# Replacements at a nanobody interface with Alba

A methionine, with its flexible, nonpolar side chain, projects from a helix of the target, the DNA/RNA-binding protein Alba from Nitrososphaeria, and meets the CDR2 loop of a designed nanobody. All structures and binding effects described here are inferred by computation, not observed.

Target: MPKKNSNYNAPDDPEESKPEAPAQATPPAEKAPQEAKTERRFPPNHIYVGKKPIMSYAMSALIQLTQSEKIIIKARGMAISRAVDVAEIVTKRLGNNAFAVKDIRIDTELVGSGEESRNVSTIEIVVGKK

Starting nanobody: QVQLVETGGGSVQAGDSLTLSCAASERLEKMLLVGWYRQVPGKEREPVAALLNQFGFTNYADSVEGRFTISRDNAKNTMYLRMSSLKPEDTAVYYCAALKDWGKPGLSLYWGQGTQVTVSS

Predicted complex (target, then binder):
Amino acid sequence: MPKKNSNYNAPDDPEESKPEAPAQATPPAEKAPQEAKTERRFPPNHIYVGKKPIMSYAMSALIQLTQSEKIIIKARGMAISRAVDVAEIVTKRLGNNAFAVKDIRIDTELVGSGEESRNVSTIEIVVGKK
Amino acid sequence: QVQLVETGGGSVQAGDSLTLSCAASERLEKMLLVGWYRQVPGKEREPVAALLNQFGFTNYADSVEGRFTISRDNAKNTMYLRMSSLKPEDTAVYYCAALKDWGKPGLSLYWGQGTQVTVSS
């Protein structure tokens, strides 16, 4: 049985966090091996956690960590606990003890406008190589 | 150094199937992750499918979910990407990749040379 309880191939979920489009291509990091990119997108080493299975984000994080010295796992509102789960899976379960949480930042964003604006909690978790 | 060689690319029509192969110089089942990426000229290389060897988890890009299948044949030390219901949007150079865990100082990502897949409407 898998260690996690969810279907790994579960689908769609862009609600409060802004998920990366499907499996964002990474810049092999400007660092040579492959090629540069031209799309205007969010930085490839940022992982926005939404409603997909947590393991999907964790695998994306591992791949990004080969192309960047660090990654930033980001979430807001109800997705924050899921972002923590992703960071823990990467650093404690799947990364073969090669990665650690380097920094955690929490903050508040004002979402909406006018009288319907609301504060929403945010998190950024920096993960890098030990 | 891990060497990876892709084969199986080519030109096909929309709706067709195509299977890519990636032969490796080291044991693919010993890698942390193995997978497939693709790149359209002028865009970033993007992940398509990945297999986490520990526990056998697979992950697919949303755009290929349900149409593509990653697999590995340990006897042949070869990884596959079976692509069905191909669309013109799948046109790209496809690369296989292997993530090797050396323990210390960590991880190395190895790439193949790429194989072109062209899907005509």

Numbering runs sequentially along each chain. The methionine is target M59, contacted by binder L52, F57 and N59. Nearby, CDR1 rests on target L62, while CDR3 reaches target T66, N96 and F99. Each mutant is made from, and compared with, the best design so far, called the parent sequence.

## L33K

Binder L33, which lies against target L62, becomes lysine. The mutant ranks worse and has no reliable pose. A charged amine probably pays a desolvation cost beside this nonpolar stretch of helix.

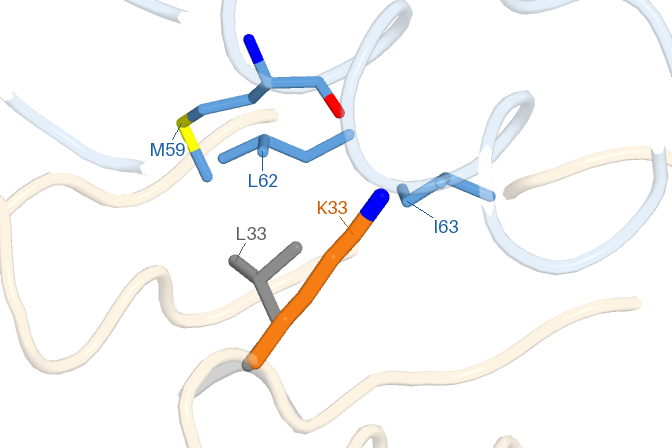
L33K overlaid on the parent's pose, with the old side chain gray, the new one orange, and target M59, L62 and I63 blue. Dashes in these pictures mark polar contacts in a single prediction; only those that persist from model to model count as bonds in the text.

## L32F+N59D+G106S+L107V

Binder N59 hydrogen-bonds to target S56 and contacts target M59. Binder L107 rests on target F99, while L32 and G106 graze target L94 and A98, respectively. Together the replacements are predicted to be damaging, and the nanobody's placement becomes uncertain. The new carboxylate or the shorter valine could contribute, but neither is tested alone.

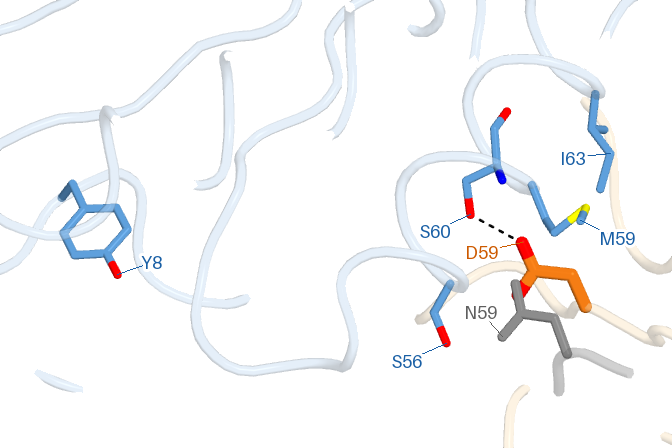
N59D with target Y8, S56, M59, S60 and I63.

## L33T

Threonine replaces the CDR1 leucine that meets target L62. The result is a poorer predicted binder, without a settled pose. Since neutral threonine and charged lysine both fall short, the position seems to need nonpolar bulk.

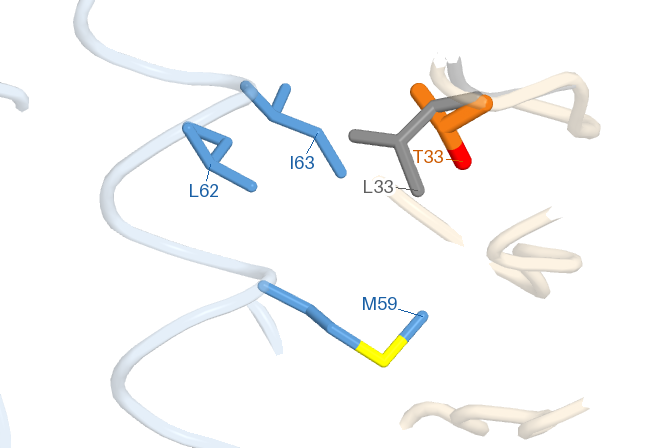
L33T overlaid on the parent's pose, beside target M59, L62 and I63.

## L51T+L52Y+F57S+N59S

These CDR2 residues surround target M59, though L51 hardly reaches it. Binder L52 also meets target L94, F57 meets target M55, and N59 hydrogen-bonds to target S56. The modelled interface deteriorates. No dependable pose emerges, plausibly because the more polar side chains strip the methionine of its hydrophobic cover.

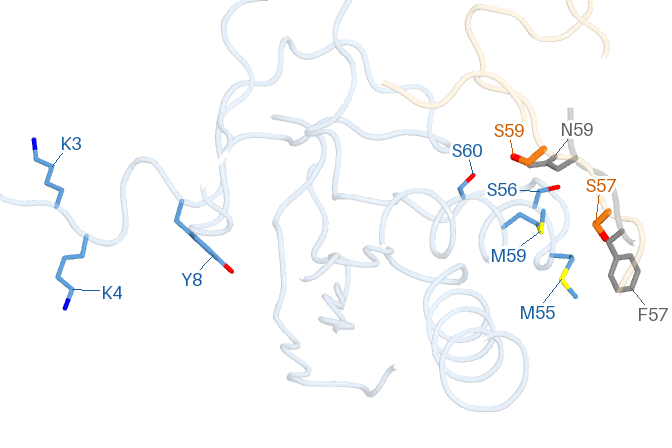
N59S and F57S with target residues including M55, S56 and M59.

## P105S

Binder P105, in CDR3, has no lasting contact with Alba. With serine there, the mutant ranks better and becomes the parent sequence. S105 only brushes target K129, but the pose shifts, bringing binder A50 onto target M59 and binder L107 onto target L62. The benefit is probably indirect: removing the proline ring may let the loop settle differently.

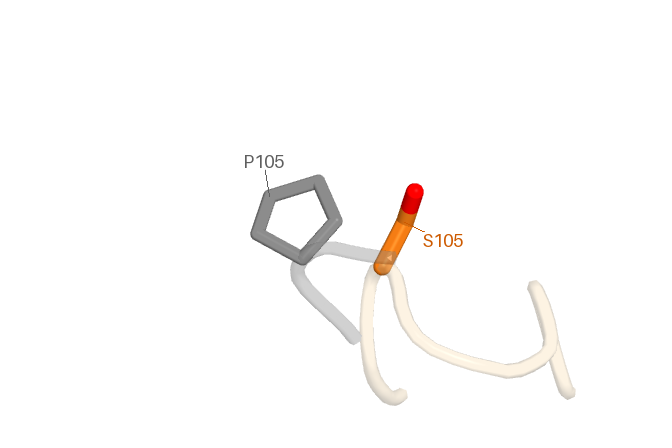
P105S, with no target residue near enough to be drawn.

## L109T

Binder L109, spanning target I63 and T66, becomes threonine. This is predicted to destabilize the complex and is not kept. T109 retains only T66. As the pose shifts, binder P47 and L107 gain target I63 and A98, but the contacts gained elsewhere with P105S disappear, as does packing between binder N59 and target S56. In this arrangement, threonine appears too short to stand in for leucine.

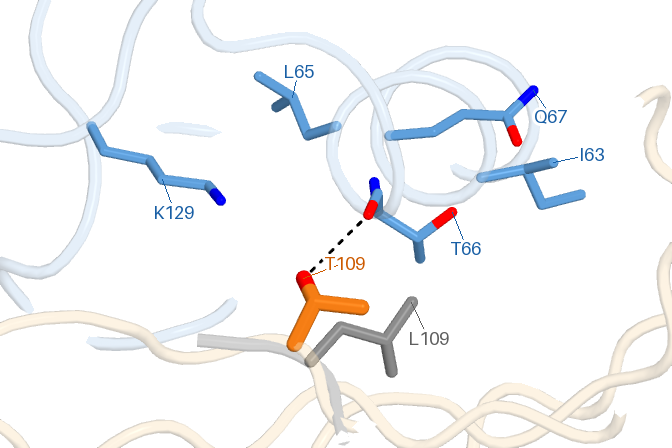
L109T with target I63, L65, T66, Q67 and K129.

## F57I

The ring of binder F57 lies across target M55 and M59. With isoleucine in its place, the mutant ranks far worse and cannot be placed reliably. Methionine pairs well with aromatic faces, and the current pose may depend on that pairing.

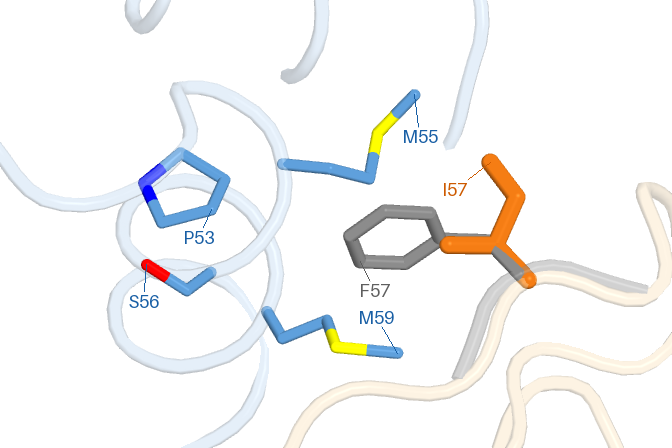
F57I overlaid on the parent's pose, near target P53, M55, S56 and M59.

## F57W

Tryptophan replaces the same phenylalanine beside target M55 and M59. The modelled interface deteriorates sharply, leaving no well-defined pose. Aromatic character alone is evidently insufficient; the larger indole may not fit.

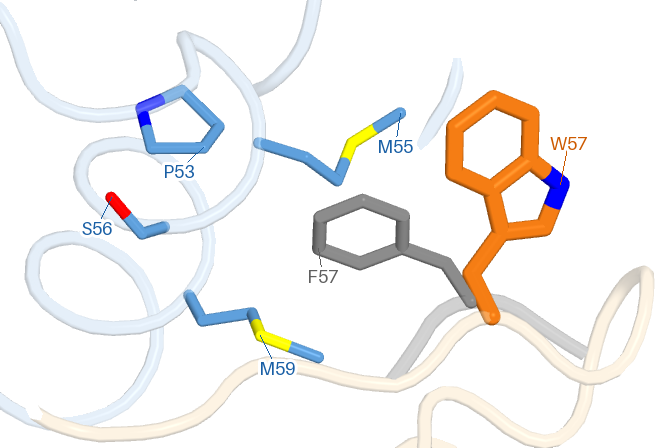
F57W superimposed on the parent's pose, with target P53, M55, S56 and M59.

## F57S

Serine now takes the place of the ring that meets both target methionines. The replacement is predicted to be severely damaging, and the pose is unresolved. Taken together, the single replacements suggest that this parent sequence relies on phenylalanine's particular size and flat shape.

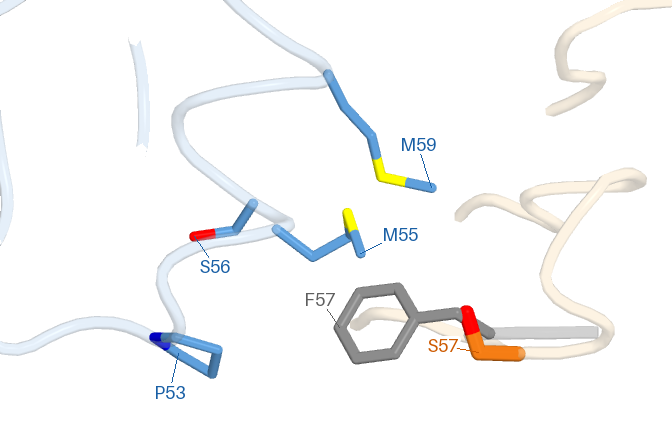
F57S laid onto the parent's pose, beside target P53, M55, S56 and M59.

## F57I+D101I+L107A+L109T

Binder F57 covers the target methionines, and D101 skims target G95 and N96. Binder L107 contacts target L62 and F99, and L109 contacts target I63 and T66. The mutant is a far better predicted binder and becomes the parent sequence.

It adopts a different pose. Binder I101 lies against target A98 and F99, and A107 against target F99 and K129. Binder T109 hydrogen-bonds to target K129 and the backbone of target T66, while I57 scarcely reaches the methionines. F57I and L109T each rank worse alone, so context matters. A more hydrophobic position 101 and a smaller 107 may favor an arrangement that needs no ring at 57, though no single replacement can take the credit.

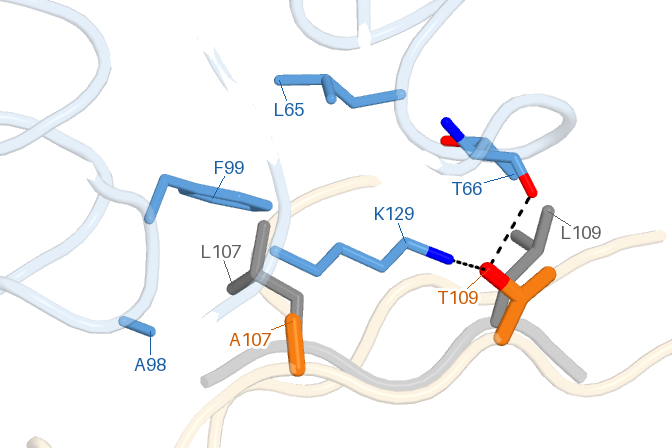
L109T and L107A, with the old binder laid onto the new pose, near target T66, A98, F99 and K129.

## T109I

Binder T109, hydrogen-bonded to target T66 and K129, becomes isoleucine. The mutant ranks worse. I109 still touches T66 but forms neither bond. In the shifted pose, binder Y37 gains a hydrogen bond to T66 and I57 meets target M59, while binder L32, L52 and I101 lose target F99, L94 and A98, respectively. Both side chains are beta-branched, which points to the hydroxyl as the useful feature in this pose.

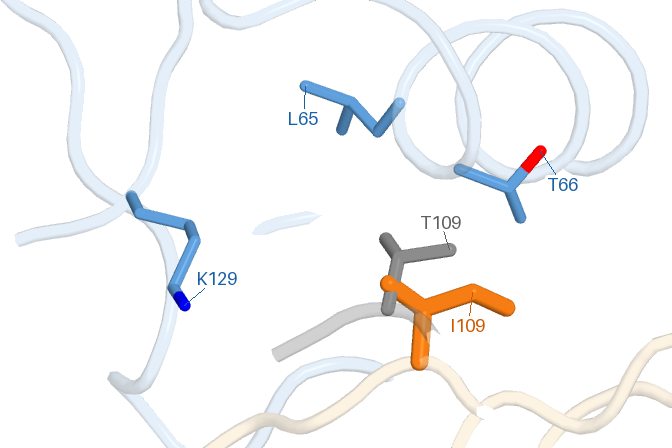
T109I with target L65, T66 and K129.

## L99Y+I101L+G103T+A107S

Binder L99, I101 and A107 converge on target F99, while G103 lightly touches the adjoining target loop. The replacements are predicted to destabilize the complex greatly. None of the new residues contacts F99: Y99 moves to target T66, L101 lies on target N96 and A98, and T103 and S107 have no steady partner. The pose shifts, and binder Y37 loses its hydrogen bond to the backbone of target I63. Dispersal of the nonpolar cluster around F99 probably outweighs the contacts gained elsewhere.

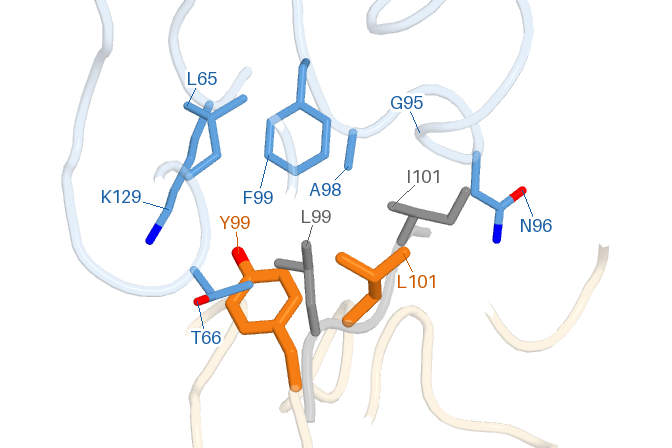
L99Y and I101L with target residues including T66, N96, A98 and F99.

## L52M+A97F+L99Y+I101M

Binder L52 contacts target M59 and L94, A97 grazes target T66, and L99 and I101 share target F99. This mutant is a much poorer predicted binder. M52 adds target M55, F97 remains marginal, Y99 spans target T66 and F99, and M101 trades F99 for target G95 and N96. A salt bridge forms between binder D62 and target K52, but binder L32 also loses F99. Looser enclosure of that ring is again a possible cause.

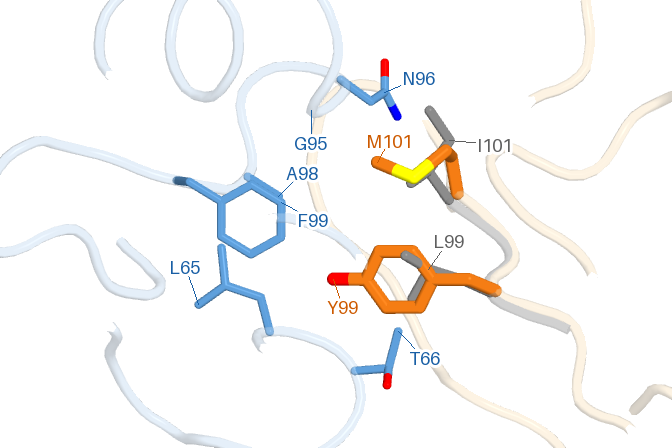
I101M and L99Y, with the old binder laid onto the new pose, near target T66, G95, N96, A98 and F99.

## L32V+L33K+I57L+T58R

Binder L32 nestles among target L62, L94 and F99, and L33 among target M59, L62 and I63. Binder I57 and T58 sit at the fringe of M59. The mutant ranks far worse and lacks a credible pose. Lysine on this hydrophobic patch is a likely contributor, given L33K alone in the starting design, and the shorter valine may leave a gap.

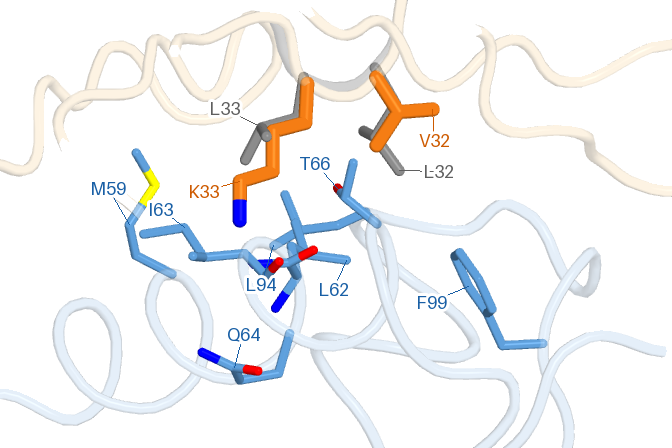
L33K and L32V overlaid on the parent's pose, with target residues including M59, L62, I63, L94 and F99.

## A50L+Q54F+G103Q+A107Q

Binder A50 abuts target I63, and A107 abuts target F99 and K129. Binder Q54 brushes target R93 and L94, and G103 the loop that follows them. The combination is predicted to be highly damaging, with no trustworthy pose. Every replacement adds bulk, so crowding is plausible, but there are no contacts to confirm it.

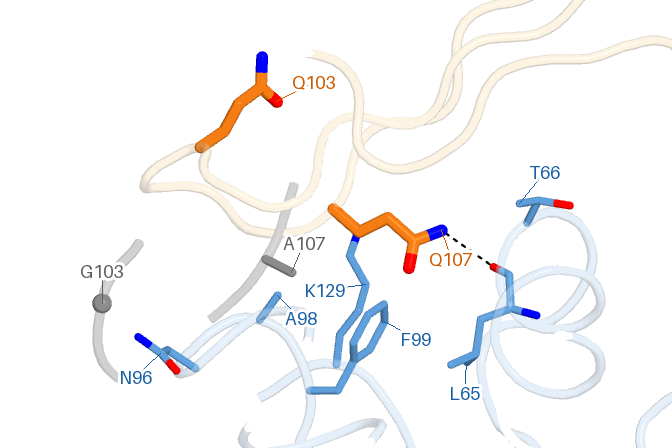
A107Q and G103Q with target residues including N96, A98, F99 and K129.

## F57I+D101I+P105S+L107A+L109T

The best design combines P105S with F57I+D101I+L107A+L109T. It ranks far better than the starting nanobody, and its interface is predicted with confidence.

Final nanobody: QVQLVETGGGSVQAGDSLTLSCAASERLEKMLLVGWYRQVPGKEREPVAALLNQFGITNYADSVEGRFTISRDNAKNTMYLRMSSLKPEDTAVYYCAALKIWGKSGASTYWGQGTQVTVSS

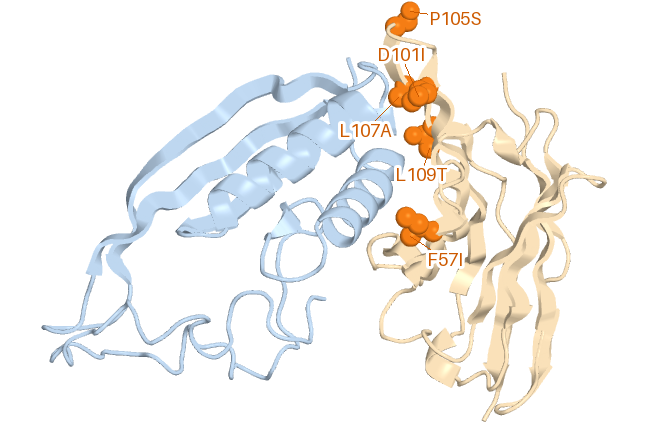
The whole final complex, with Alba pale blue, the nanobody pale orange, and side chains that differ from the start as orange spheres.

## What Alba asks of a binder

The predictions favor nonpolar cover over target M59, L62, I63 and L94, supplied by binder L32, L33, A50, L52 and F55. Framework residues extend it, with binder P47 on target I63, and Y37 and W111 along target T66 and Q67. Around target F99, the favored set is aliphatic: binder L32, L99, I101 and a small A107. Polar groups suit places where they find partners, as binder Y37 does at the backbone of target I63, and T109 at target T66 and K129.

The predictions disfavor lysine or threonine at binder position 33 and, in the final pose, loss of the hydroxyl at 109. Less certainly, since these replacements come in groups, they disfavor loosening the cluster around target F99 or enlarging binder A50 and A107. Preferences also depend on pose: binder position 57 calls for phenylalanine when it lies across the target methionines, yet accepts isoleucine once CDR3 gathers around target F99.